A surface that mixes carboxylates, exposed backbone and small nonpolar patches poses a hard chemical problem: every polar group a binder covers gives up water and needs a partner in return. The target here, a tyrosine-specific protein phosphatase domain-containing protein from an unclassified Caudoviricetes virus, presented such a surface to an antibody Fv. All structures were computed, and changes in binding reflect how a prediction model scored each variant's interface, with nothing measured.

Target sequence: MSIVSVKVTRKRKGVIYVPRGVGCAVNPGTNLISIEYNRADNYGIDDGVNVFEIDGFDNPINSRNAELVEWVKACNGENIVVHCEMGMKRSKQVALWIIEHFGYHMMDTIEFQRPGDGNWVRYNRYRSGE

Starting design: VH: EVQLVESGGGLVQPGGSLRLSCAASGYTLSFFPMHWVRQAPGKGLEWVGYNYLSRGKTNYNEKFKGRFTISSDKSKNTAYLQMNSLRAEDTAVYYCSRNGPGRSLDYWGQGTLVTVSS VL: DIQMTQSPSSLSASVGDRVTITCRASQAISSYLAWYQQKPGKAPKLLIYSADDLQTGVPSRFSGSGSGTDFTLTISSLQPEDFATYYCQEGYSTPLTFGQGTKVEIK

Computed backbone of the complex, before any changes:
Amino acid sequence: MSIVSVKVTRKRKGVIYVPRGVGCAVNPGTNLISIEYNRADNYGIDDGVNVFEIDGFDNPINSRNAELVEWVKACNGENIVVHCEMGMKRSKQVALWIIEHFGYHMMDTIEFQRPGDGNWVRYNRYRSGE
Amino acid sequence: EVQLVESGGGLVQPGGSLRLSCAASGYTLSFFPMHWVRQAPGKGLEWVGYNYLSRGKTNYNEKFKGRFTISSDKSKNTAYLQMNSLRAEDTAVYYCSRNGPGRSLDYWGQGTLVTVSS
Amino acid sequence: DIQMTQSPSSLSASVGDRVTITCRASQAISSYLAWYQQKPGKAPKLLIYSADDLQTGVPSRFSGSGSGTDFTLTISSLQPEDFATYYCQEGYSTPLTFGQGTKVEIK
């Protein structure tokens, strides 16, 4: 679905967890936490995306906590997108942890430009015709 | 709190080499692409390339055809621009800058001047 | 490679004036357009990213608009500290390219 929407991206300490396909399509400069069994390069994520990779075989919070904390701090209050390779349970877990420990808030939507045609697309977590 | 400081500029003869450094503080350099941009005296801005250390990616403006090499040292939180076979036209202020949204360049160093002259 | 053409090359305006600078891309670049301010002897400073998003710490009198090939930077009420050269830059593809600059002089 193609939506012409307001392209407003502000530094608001927002975090959102999204389906794999949405996470793979985020635009350059987006801060993405990618929980996957393979490297982010294998999913076609743009080279300009700031990616923190979590091994899908690891517990995302316990095994990389210190490095993840450093990465989140380096985002400097910019919005963060989280996706995982399968489902959204782990990405939700990580998003909630960021909210709890860094004072972020959960976003309902994210906007990105679709590769190929450049049309703006809006993903909504509640995905229901509005 | 993000700061970028370039160093290593100076006077060099044509055909010479020079290595510029960009020391980053206030964040971990490897997490974001680091760009190099130059500006000849009285001229506009020209993109040189970037290195994205954590993803193992480096990308160059084709204009420099292997004369320039961009790298980073994670342990020193520092990016480098190695310039070889320098020409008079390479005279410029060289900036490092951090990758931001939409490949904007959101933080810049103050630049270091490279002068290529006989 | 994408060419970015700014207009005008220079302008003179009075404090309080509304100033408009345009930037045209040689091909569609979606909204991957940034604006920078540069004062003599200083590094560029990011003002606007993604065509219309204001960078943190930049005064609200600066705004951006556009998508595709045609983009505009607007200063709603020019201040003495806005005397500078302004650049647009596309982030759509490598090599990243900049416009040639617009020098804003205060009358």

Heavy and light chain residues are marked H: and L:, target residues have no prefix, and numbering is sequential along each chain.

In round 1, H:Arg55Tyr in CDR-H2 reduced predicted binding. The arginine had formed a salt bridge with Asp41, hydrogen-bonded to the backbone of Ile45 and Asp46, and rested against Val51. Tyrosine has neither the charge nor the multiple hydrogen-bond donors for that job, and the variant could not be placed reliably.

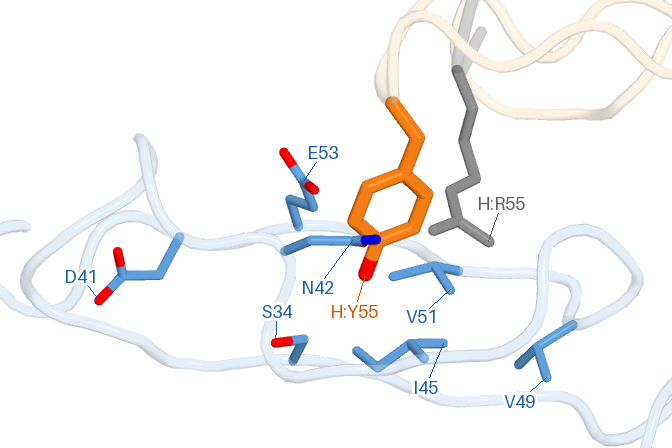
H:Arg55Tyr near Asp41, Ile45 and Val51, with the old side chain gray, the new one orange and target residues blue. Only one of the repeated predictions is pictured each time, with dashes for its possible hydrogen bonds; the discussion ignores those that don't recur across predictions.

Round 2 tried H:Arg55Gln, which also scored below the starting design. No dependable pose emerged. Glutamine can donate hydrogen bonds but is shorter and neutral, so polarity alone was apparently insufficient beside Asp41.

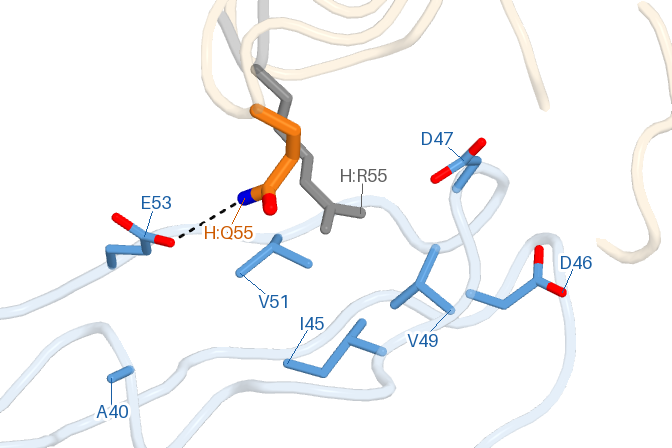
H:Arg55Gln with Ile45, Asp46, Asp47 and Val51.

Round 3 combined H:Phe32Ile, H:Arg55Ala and H:Gly100Leu, and the modelled interaction got weaker. H:Phe32 in CDR-H1 had lain against Asn50 and Ala74, while H:Gly100 in CDR-H3 had only grazed Gly29. The pose became uncertain. Losing the arginine was a plausible cause, but the swaps could not be separated.

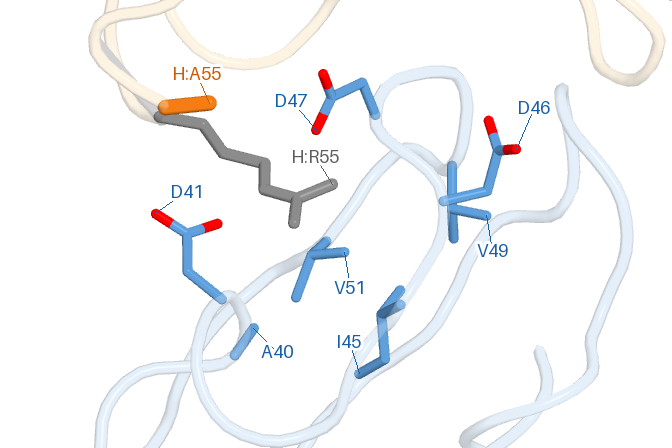
H:Arg55Ala, overlaid on the earlier pose, with Asp41, Ile45 and Asp46.

H:Tyr27Phe in CDR-H1, round 4, was inferior by the score. The tyrosine had made only marginal contact with Ala74, so the contacts did not explain why removing its hydroxyl left the complex poorly defined.

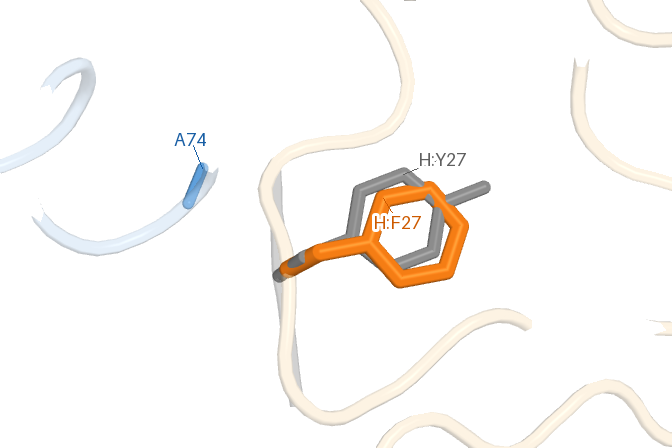
H:Tyr27Phe, overlaid on the earlier pose, beside Ala74.

Round 5 brought together H:Gly100Lys, H:Arg103Asn and L:Ser31Phe, a variant predicted to bind more weakly. H:Arg103 in CDR-H3 had covered Pro28 and paired with Asp46, whereas the glycine and the CDR-L1 serine had merely brushed Gly29 and Trp120, respectively. A salt bridge was removed as two small residues grew, and without a reliable pose none could be singled out.

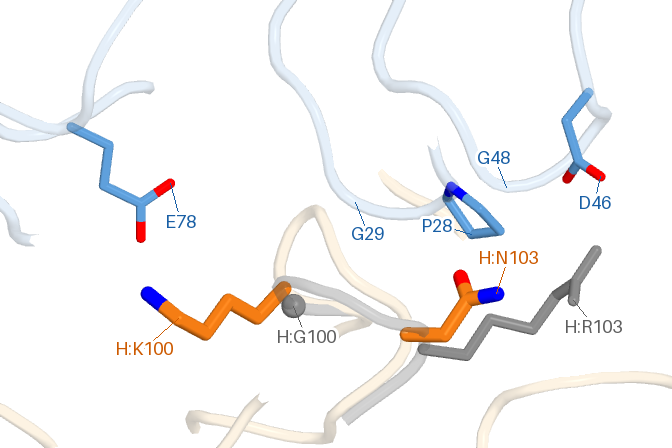
H:Arg103Asn and H:Gly100Lys, overlaid on the earlier pose, with Pro28, Gly29 and Asp46.

Predicted binding fell with H:Pro33Val in round 6. This CDR-H1 proline had sat lightly against Asp47 and Asn50, and the valine variant found no settled placement. Proline restricts the backbone, so its value may have lain in shaping the loop.

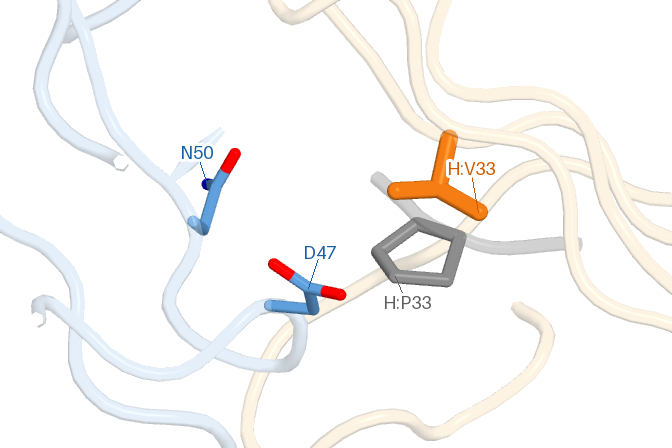
H:Pro33Val beside Asp47 and Asn50.

Round 7, H:Phe32Lys, scored below the starting design. The ring's contacts with Asn50 and Ala74 gave way to an uncertain pose. Both of those partners are neutral, so a flexible cation was probably a poor substitute for a broad, flat side chain.

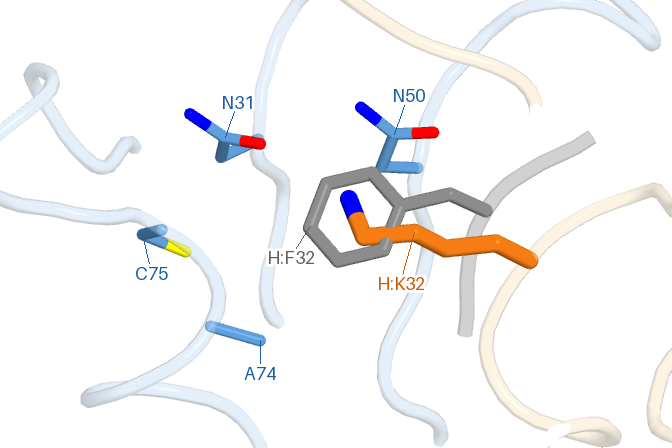
H:Phe32Lys with Asn50, Ala74 and Cys75.

With L:Tyr49Lys in round 8, the modelled interaction got much stronger. This framework tyrosine, just before CDR-L2, had scarcely reached Arg10. Lysine formed a salt bridge with Glu78, which seemingly outweighed its closeness to the positive Arg12. Across the interface, H:Phe31 gained contact with Glu67 and H:Phe32 with Cys75. This became the best design so far.

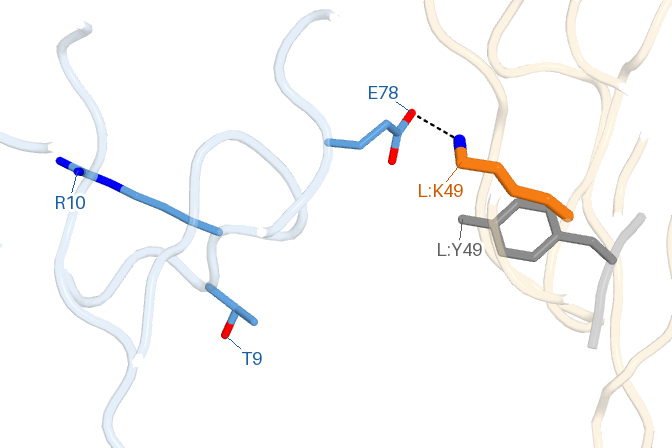
L:Tyr49Lys with Thr9, Arg10 and Glu78.

Round 9 added H:Phe31Leu in CDR-H1, and predicted binding was greatly reduced. The phenylalanine had spread over Glu67, Glu70 and Trp71 on a target helix. Leucine kept the hydrophobicity but gave no trustworthy pose, suggesting that the ring's size and flatness mattered.

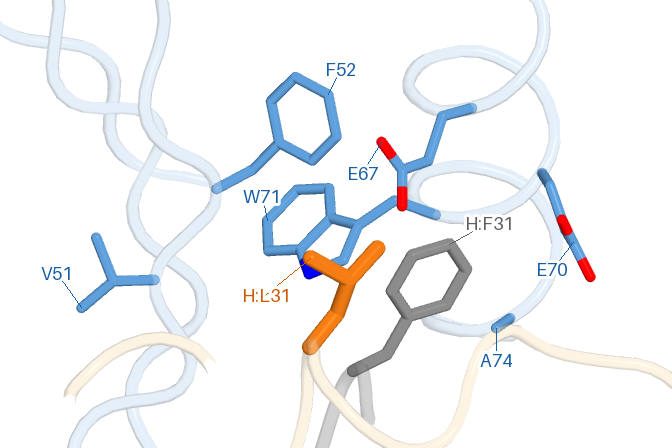
H:Phe31Leu with Glu67, Glu70 and Trp71.

H:Arg55Pro, in round 10, was inferior by the score to the best design so far. Proline, which has no hydrogen-bond donor, made no lasting contact where arginine had engaged Asp41 and the neighbouring loop. H:Phe32 also lost touch with Cys75.

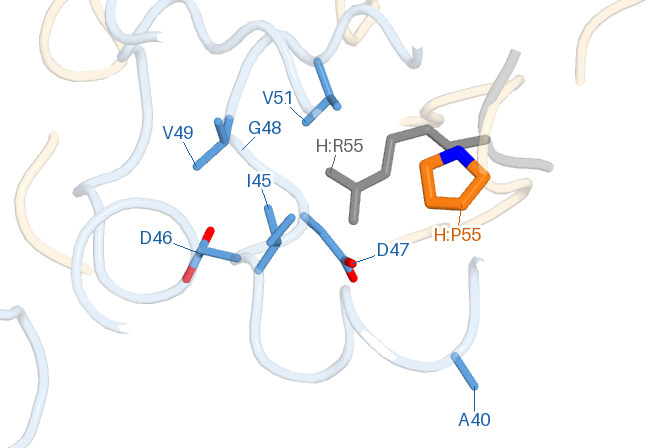
H:Arg55Pro with Ile45, Asp46, Asp47 and Val51.

Round 11 tested H:Arg103Asn alone, and it was predicted to bind far more weakly. The complex no longer had a well-defined arrangement. Short, neutral asparagine presumably could not both lie along Pro28 and answer the charge of Asp46, which may also have contributed in round 5.

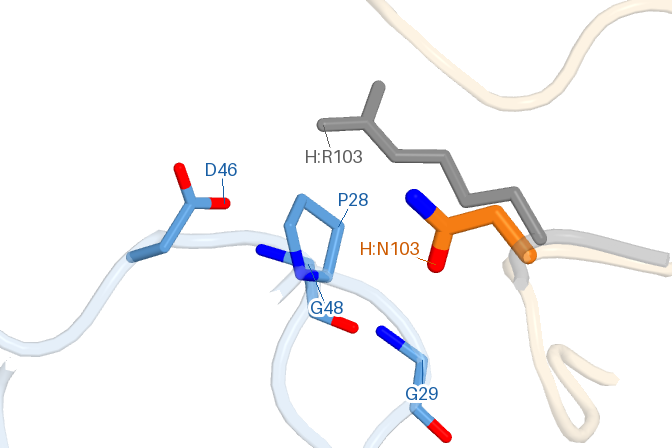
H:Arg103Asn with Pro28, Gly29 and Asp46.

In round 12, H:Arg55Gly scored far below the best design so far. With no side chain, the position held no stable contact with the target. Aromatic, polar and small replacements had all fared worse, consistent with a need for arginine's reach, charge and donors.

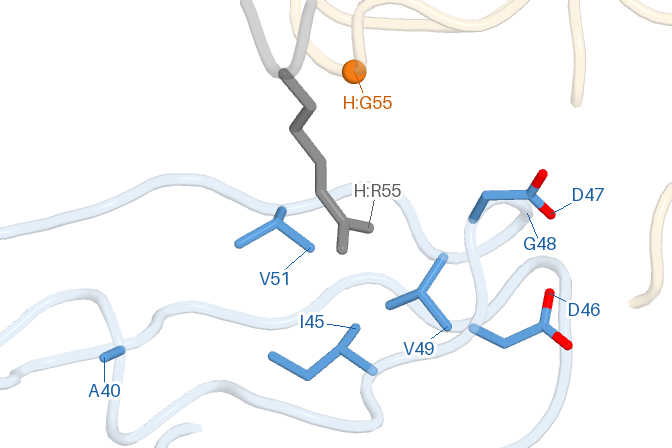
H:Arg55Gly with Ile45, Asp46, Val49 and Val51.

L:Ser30Phe in CDR-L1 left predicted binding essentially unchanged in round 13. Serine had touched and hydrogen-bonded to Gln113. Phenylalanine lost that bond but covered Gln113, Pro115 and Gly118, while L:Tyr32 gained contact with Pro115. The extra packing perhaps just offset the lost bond, and the swap was not kept.

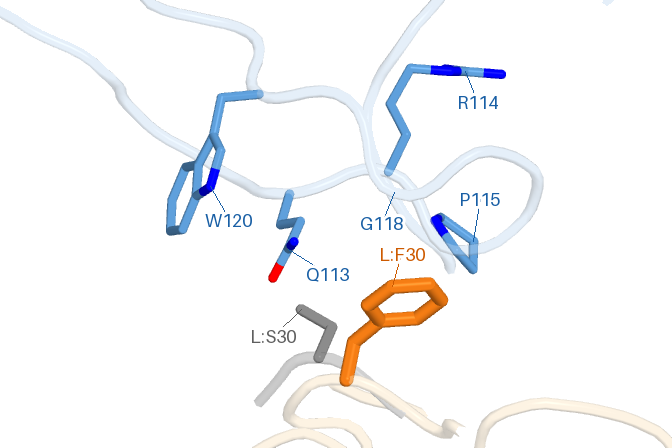
L:Ser30Phe with Gln113, Pro115 and Gly118.

Round 14 combined H:Phe31Ala, H:Arg98Tyr and L:Ser31Leu, and the modelled interaction got much weaker. The swaps removed the ring over Glu67, Glu70 and Trp71, along with the CDR-H3 arginine that hydrogen-bonded to the Ala74 backbone. The serine had held no regular contact. The resulting uncertain pose echoed round 9, although the other two swaps could have contributed.

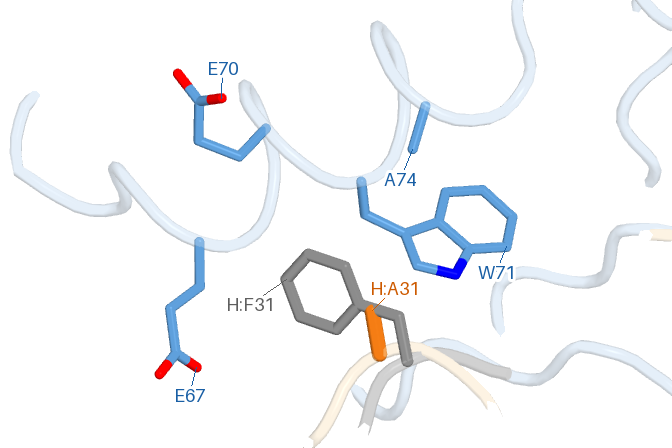
H:Phe31Ala with Glu67, Glu70, Trp71 and Ala74.

H:Thr28Arg, H:Pro101Ile and L:Ser30Tyr together improved predicted binding in round 15. In CDR-H1, threonine's hydrogen bond to Glu70 became an arginine salt bridge, with added packing on Glu67. In CDR-H3, isoleucine lay against Glu78 as proline had. The tyrosine traded serine's hydrogen bond for contact with Gln113 and Gly118, and L:Tyr32 reached Pro115. A cation suited the acidic helix chemically, but no swap could be credited alone. All three were carried forward.

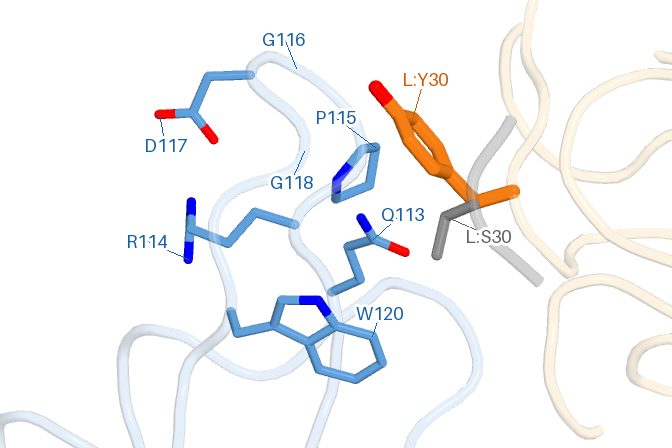
L:Ser30Tyr with Gln113, Pro115 and Gly118.

Round 16 made L:Tyr92Leu in CDR-L3, which was predicted to bind more tightly and became the best design so far. Both side chains rested on Pro115, so the contacts did not account for the gain. A compact aliphatic group may simply have fitted the proline ring better.

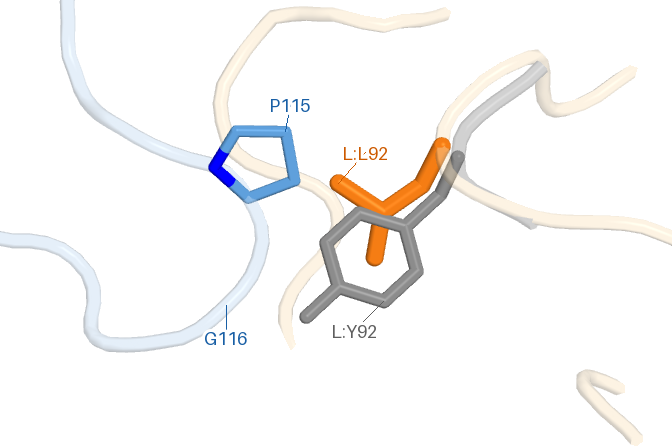
L:Tyr92Leu beside Pro115 and Gly116.

In round 17, H:Ile101Ser, L:Tyr30Ser and L:Lys49Tyr together sharply reduced predicted binding. H:Ser101 and L:Tyr49 both touched and hydrogen-bonded to Glu78, but the lysine's salt bridge was gone. L:Ser30 met Trp120 instead of Gln113, Pro115 and Gly118, and L:Tyr32 left Pro115. There were compensations: H:Tyr52 reached Asn50, and L:Asp53 moved away from Glu78 and paired with Lys11. Given round 8, losing the lysine probably mattered, though this round did not isolate it.

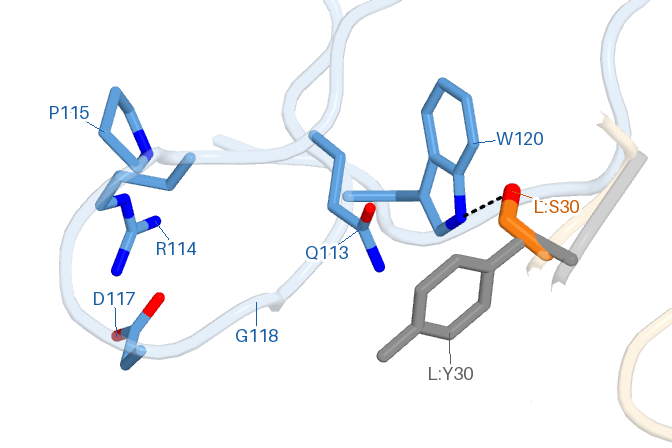
L:Tyr30Ser with Gln113, Pro115, Gly118 and Trp120.

The best design overall came from round 16 and carried H:Thr28Arg, H:Pro101Ile, L:Ser30Tyr, L:Tyr49Lys and L:Tyr92Leu. It scored far above the start, with a confidently modelled interface.

Final design: VH: EVQLVESGGGLVQPGGSLRLSCAASGYRLSFFPMHWVRQAPGKGLEWVGYNYLSRGKTNYNEKFKGRFTISSDKSKNTAYLQMNSLRAEDTAVYYCSRNGIGRSLDYWGQGTLVTVSS VL: DIQMTQSPSSLSASVGDRVTITCRASQAIYSYLAWYQQKPGKAPKLLIKSADDLQTGVPSRFSGSGSGTDFTLTISSLQPEDFATYYCQEGLSTPLTFGQGTKVEIK

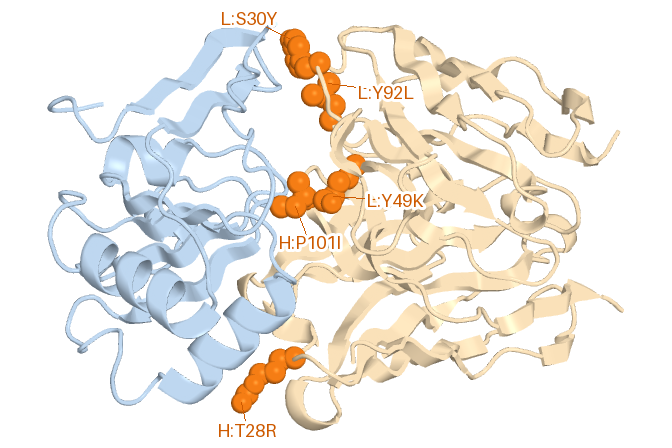
The final complex, with the target pale blue, the binder pale orange and the side chains that differ from the start as orange spheres.

For this target, the predictions favored long cations placed directly against carboxylates: H:Arg55 at Asp41 and the adjacent backbone, H:Arg103 at Asp46, and L:Lys49 at Glu78. H:Arg28 at Glu70 fitted that pattern but was never tested alone, and H:Lys57, at Asp41 and Asp47, was never varied. The predictions also favored aromatic rings at H:Phe31 and H:Phe32 against the helix bearing Trp71 and Ala74, and leucine over tyrosine at L:92 beside Pro115. A ring at L:30 was tolerated, without a clear benefit of its own. The changes to avoid were neutral replacements for H:Arg55 or H:Arg103, a smaller side chain at H:31, a charge at H:32, and swaps of H:Tyr27 or H:Pro33, whose light contacts understated their predicted importance.